The target was a nicotinamidase-related amidase from Marininema, possibly a single domain of the full protein. The site on it consisted mostly of loops, with a few helical residues among them.

Target sequence: MKGNKHALVIIDMLNDFIGPQAALRCENGEKIVPNIKETVNFAHAQGIQVVFVQETHRKNDADFRVRPVHAIKGTWGSQFIEELQPDESQGDYIVQKRRHSAFSYTDFDLFLREEAIDTVVLTGVWTNVCVRSTASDALYHGYNIICLSDSTASQDDDMHRSGLRDIGLFGEVMTTEDYITRAKEKFPVESAI

The starting design was an 81-residue minibinder: GQFLRDPTATDDEAIEVARELLEVEDPESDEAQRLASRLLWVTGGDQGPYSEAFNSGDSELLRAYLRSLAEEIIAALEAAQ

Structure prediction before any mutation:
Amino acid sequence: MKGNKHALVIIDMLNDFIGPQAALRCENGEKIVPNIKETVNFAHAQGIQVVFVQETHRKNDADFRVRPVHAIKGTWGSQFIEELQPDESQGDYIVQKRRHSAFSYTDFDLFLREEAIDTVVLTGVWTNVCVRSTASDALYHGYNIICLSDSTASQDDDMHRSGLRDIGLFGEVMTTEDYITRAKEKFPVESAI
Amino acid sequence: GQFLRDPTATDDEAIEVARELLEVEDPESDEAQRLASRLLWVTGGDQGPYSEAFNSGDSELLRAYLRSLAEEIIAALEAAQ
Repeated sequence: MKGNKHALVIIDMLNDFIGPQAALRCENGEKIVPNIKETVNFAHAQGIQVVFVQETHRKNDADFRVRPVHAIKGTWGSQFIEELQPDESQGDYIVQKRRHSAFSYTDFDLFLREEAIDTVVLTGVWTNVCVRSTASDALYHGYNIICLSDSTASQDDDMHRSGLRDIGLFGEVMTTEDYITRAKEKFPVESAI
Repeated sequence: GQFLRDPTATDDEAIEVARELLEVEDPESDEAQRLASRLLWVTGGDQGPYSEAFNSGDSELLRAYLRSLAEEIIAALEAAQ
């Protein structure tokens, strides 16, 4: 497993994508929530940086030329789902974006550099869109990429698998359990003495 | 052209969303926007006309568009049943 300092990145786990009331509901979106929660809890315990990525569109964003209006800043649809809220007391960081990639016109790269992070561990939605675009940009910014196959989801399972195949060209793809097991070995937590 | 849609959505879901949209009093509310976007997502509808109405600042135009969208979808899908 590559990298000396990881950030767990949770992409667009928002009310407009996840759950029965979501405007752009994705298949399996609710099924990945327990896996992401487990990974967040692990990351907090190990001192791994957690980053929540949030779409905060304006009303007339370019995305709305090809997808329905969603995740407008200040609306319910743009809020994080109840089950996955950033925890300021744990140092969770929020990146707000208006494009697919978490790197596009955001402070994400600046934050990662400031924290000396060299590896992004990608979770969230959609595997073939925001997650894939973020992975591609991470490669070109010089980061190692790890994508958690069962902590990502897309419009349907076919597009999800297609997204994972593309991301596999940019970095490592593994299950949540495999990541946690390997990260425990690489970043062991020691009791304060 | 052809727009992405929710591949798991059913005609019954589309009809229910359309009926809910017709019940919303304020066409500029967050609820109206969420339901309109859901309806377009489940049907694969063209985003352009809604985006134009949504950004027009004309509530009357937006209400007329939303009513027409919902009524046309209900009529088409119920006729197919």

The binder faced the site mainly with its second and third helices, while a loop near its N-terminus lay against target Glu27, Gln155 and Asp156. A script chose the mutations, and each variant was built on and compared with the working design, meaning the best one so far. All structures here were computed rather than measured, so every effect on binding is a prediction.

## Variant 1: p.Thr8Ala and p.Gln33Leu

The binder bearing p.Thr8Ala and p.Gln33Leu was predicted to stick to the target about as well as the working design. Binder residue 8 lost its contact with target Glu27. Binder Leu33 still rested against target Val69 but could not hydrogen-bond to its backbone as glutamine had. A new hydrogen bond from binder Asp30 to the backbone of target Trp76 may have compensated. Neither mutation was kept.

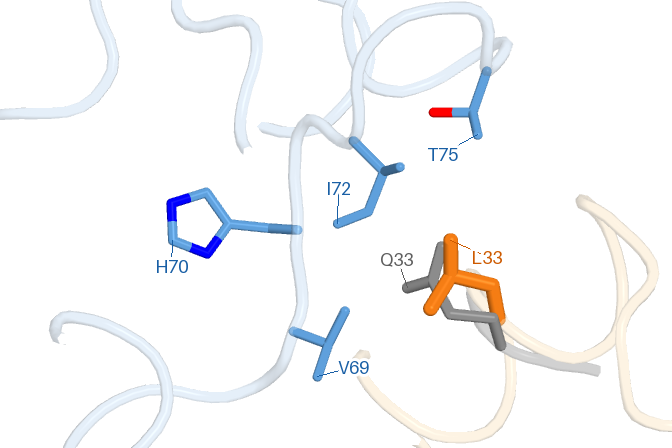
The p.Gln33Leu mutation, with the old side chain in gray, the new one in orange, and target Val69, His70, Ile72 and Thr75 in blue. In every panel, a dashed line is a polar contact in that particular model; the text goes by what most predictions agree on, which may be fewer bonds.

## Variant 2: p.Arg38Tyr

For p.Arg38Tyr, the model indicated severely impaired binding. Arg38, in the binder's second helix, had touched target Ala23 and sat close to the like charge of target Arg25. Removing that repulsion might have looked helpful, but with tyrosine the binder could not be placed reliably. A rigid aromatic ring may have fitted poorly here, and arginine stayed.

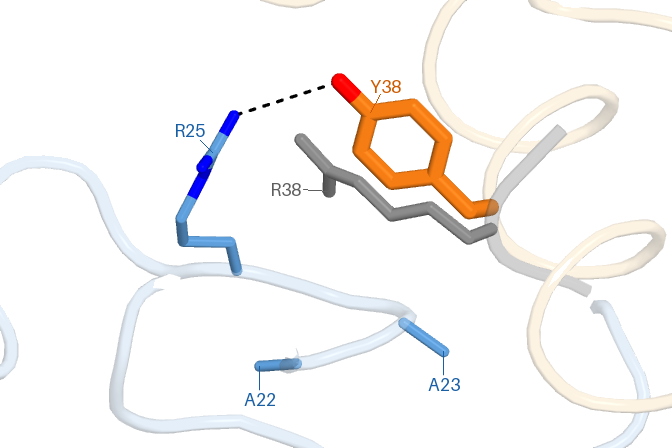
The p.Arg38Tyr mutation beside target Ala22, Ala23 and Arg25.

## Variant 3: p.Glu13Gln and p.Arg34Lys

Next came p.Glu13Gln with p.Arg34Lys, and the predicted outcome was a loss of affinity. Binder Glu13 had no stable target contact, whereas binder Arg34 had hydrogen-bonded to both the backbone and side chain of target Gln21 and leaned on target Trp76. Lysine lacks arginine's flat, multi-donor guanidinium group, making it the likelier cause, though no dependable model of the complex emerged to support this. The pair was dropped.

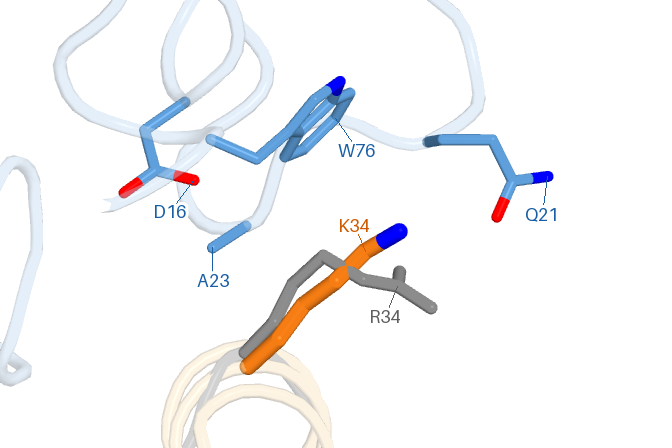
The p.Arg34Lys mutation with target Asp16, Gln21, Ala23 and Trp76.

## Variant 4: p.Ser37Tyr and p.Trp41Leu

According to the prediction, p.Ser37Tyr and p.Trp41Leu made the binder far worse at holding the target. In the binder's second helix, Ser37 had hydrogen-bonded to the backbone of target Val69, while Trp41 had spanned target Leu24, Trp126 and Gln155 and bonded to the backbone of target Arg25. The variant had no convincing bound arrangement and was discarded. Crowding at position 37, lost surface at 41, or both could have been responsible.

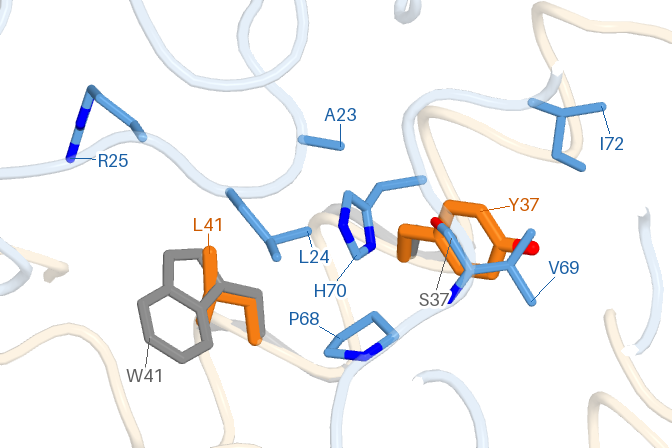
The p.Trp41Leu and p.Ser37Tyr mutations, overlaid on the earlier design's pose, near target Leu24, Arg25, Pro68 and Val69.

## Variant 5: p.Pro7Ser

Incorporating p.Pro7Ser was expected to leave affinity essentially unaltered. Proline in the binder's N-terminal loop had rested on target Gln155 and Asp156, while serine only grazed these and target Glu27. That packing apparently contributed little, and the working design stayed as it was.

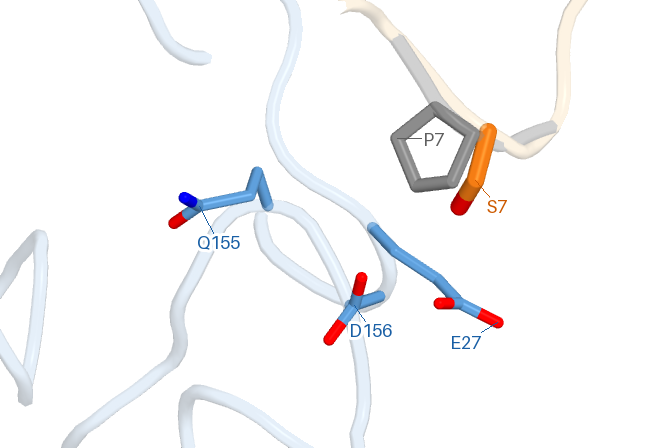
The p.Pro7Ser mutation near target Glu27, Gln155 and Asp156.

## Variant 6: p.Glu13Asp and p.Arg38Tyr

For p.Glu13Asp with p.Arg38Tyr, computed binding was much lower, and neither was kept. No trustworthy complex was available to inspect. Binder Glu13, in the first helix, had made no lasting contact, and the tyrosine alone had already caused a large drop, so it probably explained this one too.

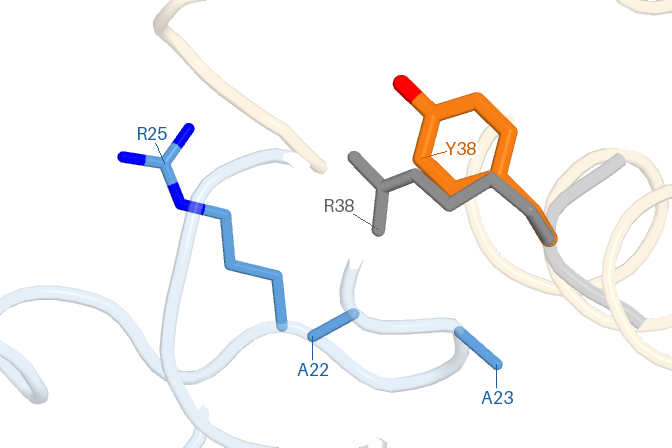
The p.Arg38Tyr mutation and neighboring target residues Ala22, Ala23 and Arg25.

## Variant 7: p.Ser37Ile

The binder bearing p.Ser37Ile was predicted to stick less well than the working design. Isoleucine removed the hydroxyl that could bond to the backbone of target Val69 and added branched bulk. The binder's placement became uncertain, so a preference for a small polar residue was only an inference. Serine remained.

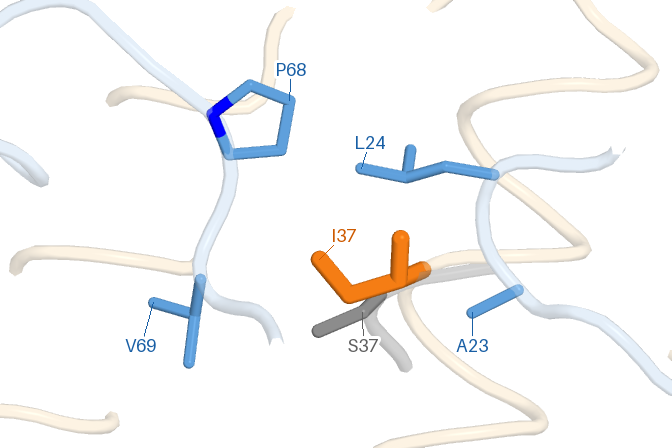
The p.Ser37Ile mutation among target Ala23, Leu24, Pro68 and Val69.

## Variant 8: p.Asp30Asn

Modelling p.Asp30Asn gave roughly unaltered binding. Binder Asp30 had lain against target Thr75, whereas asparagine just brushed target Thr75 and Trp76. Elsewhere, the backbone of binder Phe54 gained a hydrogen bond to target Lys59. The charge at position 30 seemed dispensable, but the mutation was not adopted.

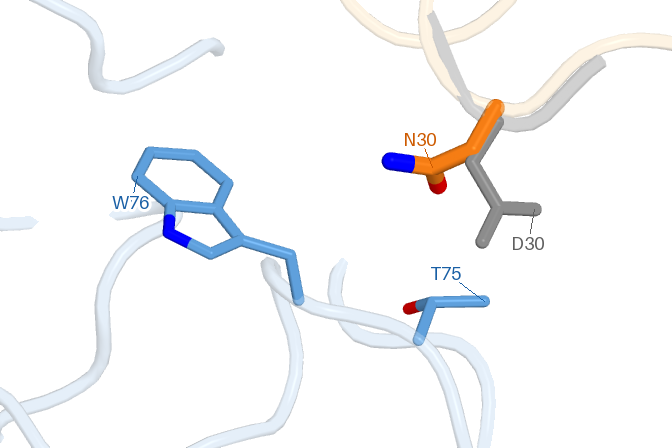
The p.Asp30Asn mutation next to target Thr75 and Trp76.

## Variant 9: p.Gly48Leu and p.Ser51Tyr

With p.Gly48Leu and p.Ser51Tyr, the predicted outcome was a gain of affinity. Both positions lay in the binder's third helix, where Gly48 had made no consistent contact and Ser51 had scarcely reached target Phe64. Leucine now met target Arg65, and tyrosine lay against target Asn60, Phe64 and Arg65 while hydrogen-bonding to the Asn60 backbone. The backbone of binder Phe54 also bonded to target Lys59.

The larger side chains appeared to fill unused space, though their separate contributions were unknown. Both entered the working design.

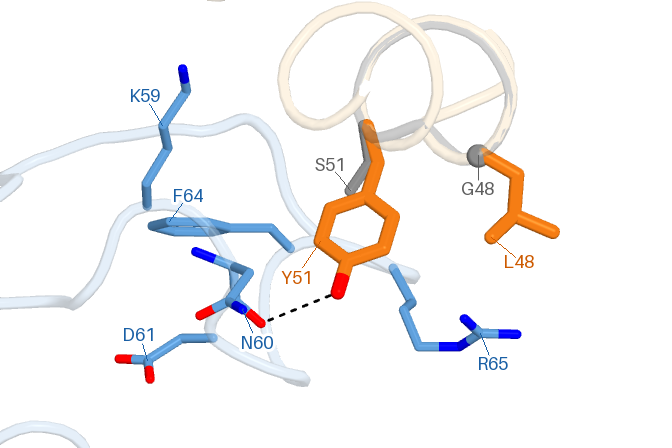
The p.Ser51Tyr and p.Gly48Leu mutations with target Lys59, Asn60, Phe64 and Arg65.

## Variant 10: p.Gln2Glu and p.Gln33Arg

According to the prediction, p.Gln2Glu and p.Gln33Arg made the binder better at holding the target. Binder residue 2 had no stable contact before or after. Binder Arg33 preserved the packing and backbone hydrogen bond with target Val69, and its long, positive side chain added a salt bridge to target Asp16. Binder Trp41 also picked up target Pro68. The salt bridge was the most plausible source of the gain, although it was not tested alone. Both mutations were carried forward.

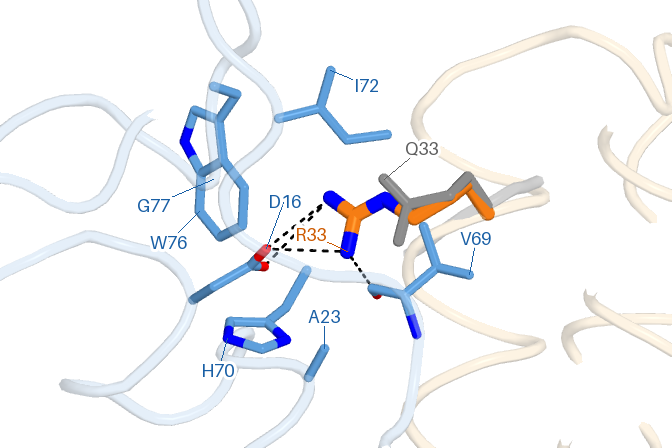
The p.Gln33Arg mutation with target Asp16, Val69, His70 and Trp76.

## Variant 11: p.Arg38Trp and p.Phe54Tyr

Incorporating p.Arg38Trp and p.Phe54Tyr was expected to reduce affinity. Binder residue 38 still touched target Ala23, and binder residue 54 still met target Lys59, Val69 and Ile72, so the local contacts did not explain the drop. Farther away, binder Pro7 lost its contacts with target Gln155 and Asp156, though loosening those had cost little earlier. The pair was set aside.

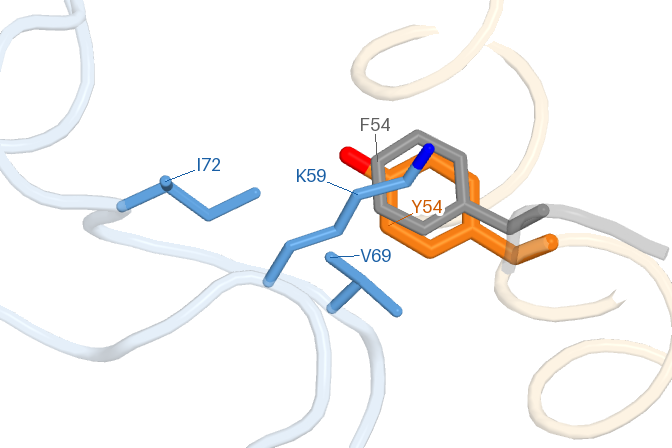
The p.Phe54Tyr mutation beside target Lys59, Val69 and Ile72.

## Variant 12: p.Asp6Ala

For p.Asp6Ala, modelled binding held about steady. This binder loop residue had only skimmed target Arg25, so there was probably little to lose when alanine gave up that contact. Binder Ser37 gained a contact with target Pro68, while binder Thr8 lost its contact with target Glu27. Aspartate was retained.

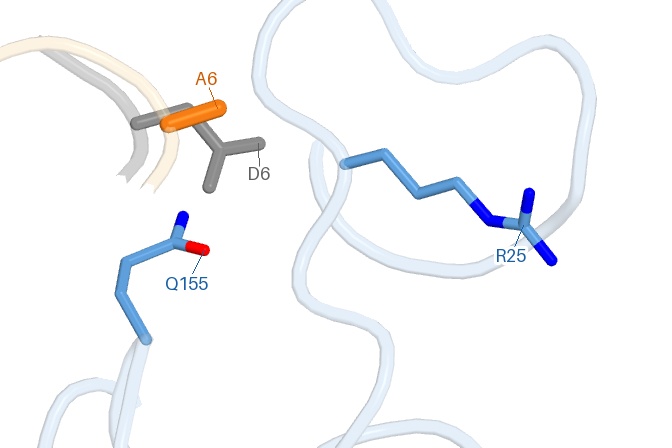
The p.Asp6Ala mutation near target Arg25 and Gln155.

## Variant 13: p.Arg33Val and p.Asn55Thr

The binder bearing p.Arg33Val and p.Asn55Thr was predicted to stick far less well than the working design. Valine still touched target Val69 but forfeited the hydrogen bond to its backbone and the salt bridge to target Asp16. Threonine stayed against target Asn60 but lost the bond to the backbone of target Lys59, and binder Phe54 lost its bond to that lysine too. Losing polar anchors on both helices probably caused the drop, and neither mutation was kept.

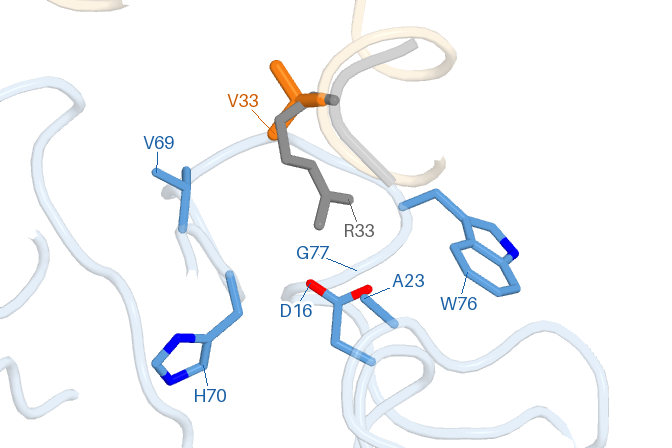
The p.Arg33Val mutation with target Asp16, Val69, His70 and Trp76.

## Variant 14: p.Gln47Lys

For p.Gln47Lys, the model showed little change in binding. In the binder's third helix, lysine lay along target Val66, Arg67 and Pro68 just as glutamine had, suggesting that the carbon portion of the side chain mattered more than its tip. A few contacts shifted elsewhere, and the mutation was not taken up.

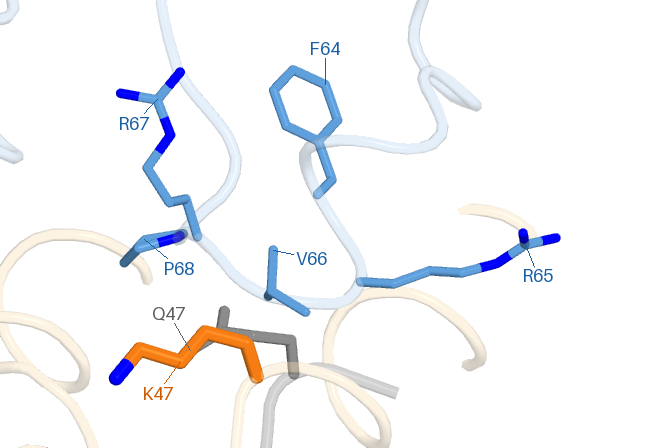
The p.Gln47Lys mutation alongside target Phe64 through Pro68.

## Variant 15: p.Ser37Gln and p.Asn55Gly

Pairing p.Ser37Gln with p.Asn55Gly gave a large predicted loss of affinity. Glutamine kept the bond to the backbone of target Val69 and even added packing against target Ala23, Pro68 and Val69. Glycine, however, lost the bond to target Lys59 and hardly reached target Asn60, while binder Pro7, Thr8 and Gln47 also shed contacts. Glycine may have loosened the third helix, or glutamine's bulk may have shifted the binder. Both were discarded.

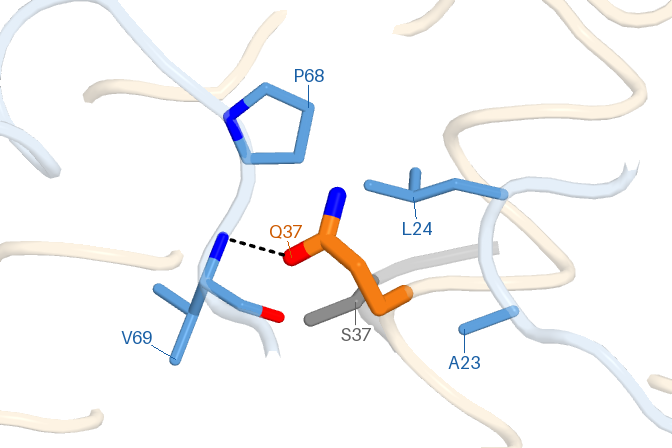
The p.Ser37Gln mutation among target Ala23, Leu24, Pro68 and Val69.

## Variant 16: p.Gln47Val

According to the prediction, p.Gln47Val made the binder better at holding the target. Valine kept the contacts with target Val66, Arg67 and Pro68 and added target Arg65. Binder Leu40 now reached target Pro68, although binder Pro7 left target Asp156. A compact hydrophobic side chain seemed to nestle against this stretch better than flexible glutamine or lysine, and it was kept.

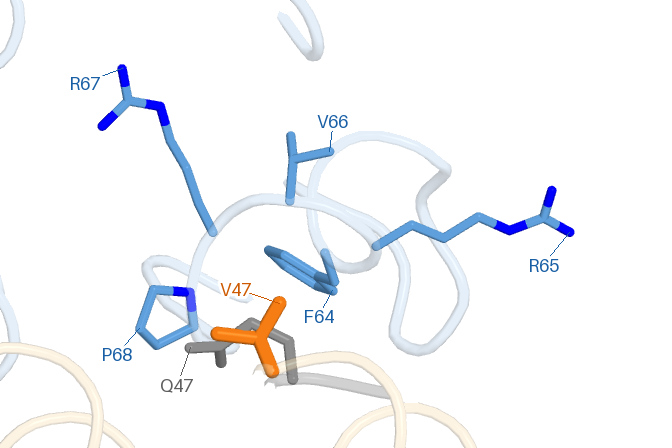
The p.Gln47Val mutation alongside target Phe64 through Pro68.

## What this target wants from a binder

The best design overall was variant 16, which carried p.Gln2Glu, p.Gln33Arg, p.Gln47Val, p.Gly48Leu and p.Ser51Tyr. It was predicted to bind far better than the start, with a confidently modelled interface.

Final sequence: GEFLRDPTATDDEAIEVARELLEVEDPESDEARRLASRLLWVTGGDVLPYYEAFNSGDSELLRAYLRSLAEEIIAALEAAQ

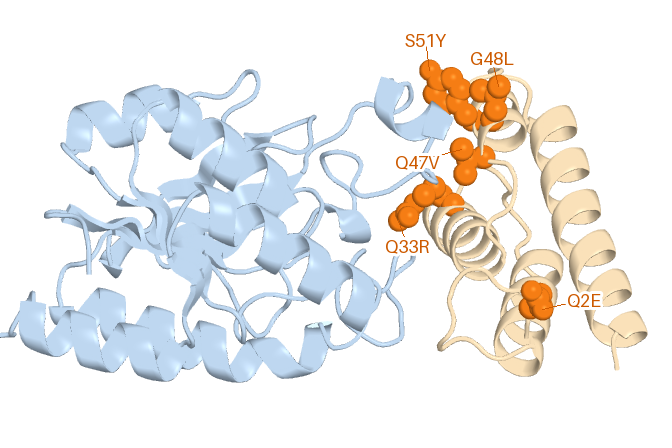
The whole final complex, with the target in pale blue, the binder in pale orange, and side chains that differ from the start as orange spheres.

On the binder's second helix, the predictions favored arginine at 33 to reach target Asp16, arginine at 34 to bond with target Gln21, and a small polar serine at 37 against the backbone of target Val69. A broad tryptophan at 41 covered target Leu24, Pro68, Trp126 and Gln155.

On the third helix, they favored hydrophobic valine and leucine at 47 and 48 against the target stretch from Arg65 to Pro68, and tyrosine at 51 to combine packing with a bond to target Asn60. Phenylalanine at 54 and asparagine at 55 secured the region around target Lys59. Many of these preferences rested on paired mutations, so their individual weights remained uncertain.

The predictions argued against tyrosine at binder position 38 and isoleucine at 37. Less directly, they disfavored tryptophan at 38, other large residues at 37, lysine at 34, tyrosine at 54, and shorter replacements for binder Arg33, Trp41 or Asn55. The changes tried in the binder's N-terminal loop and at position 30 appeared to matter little.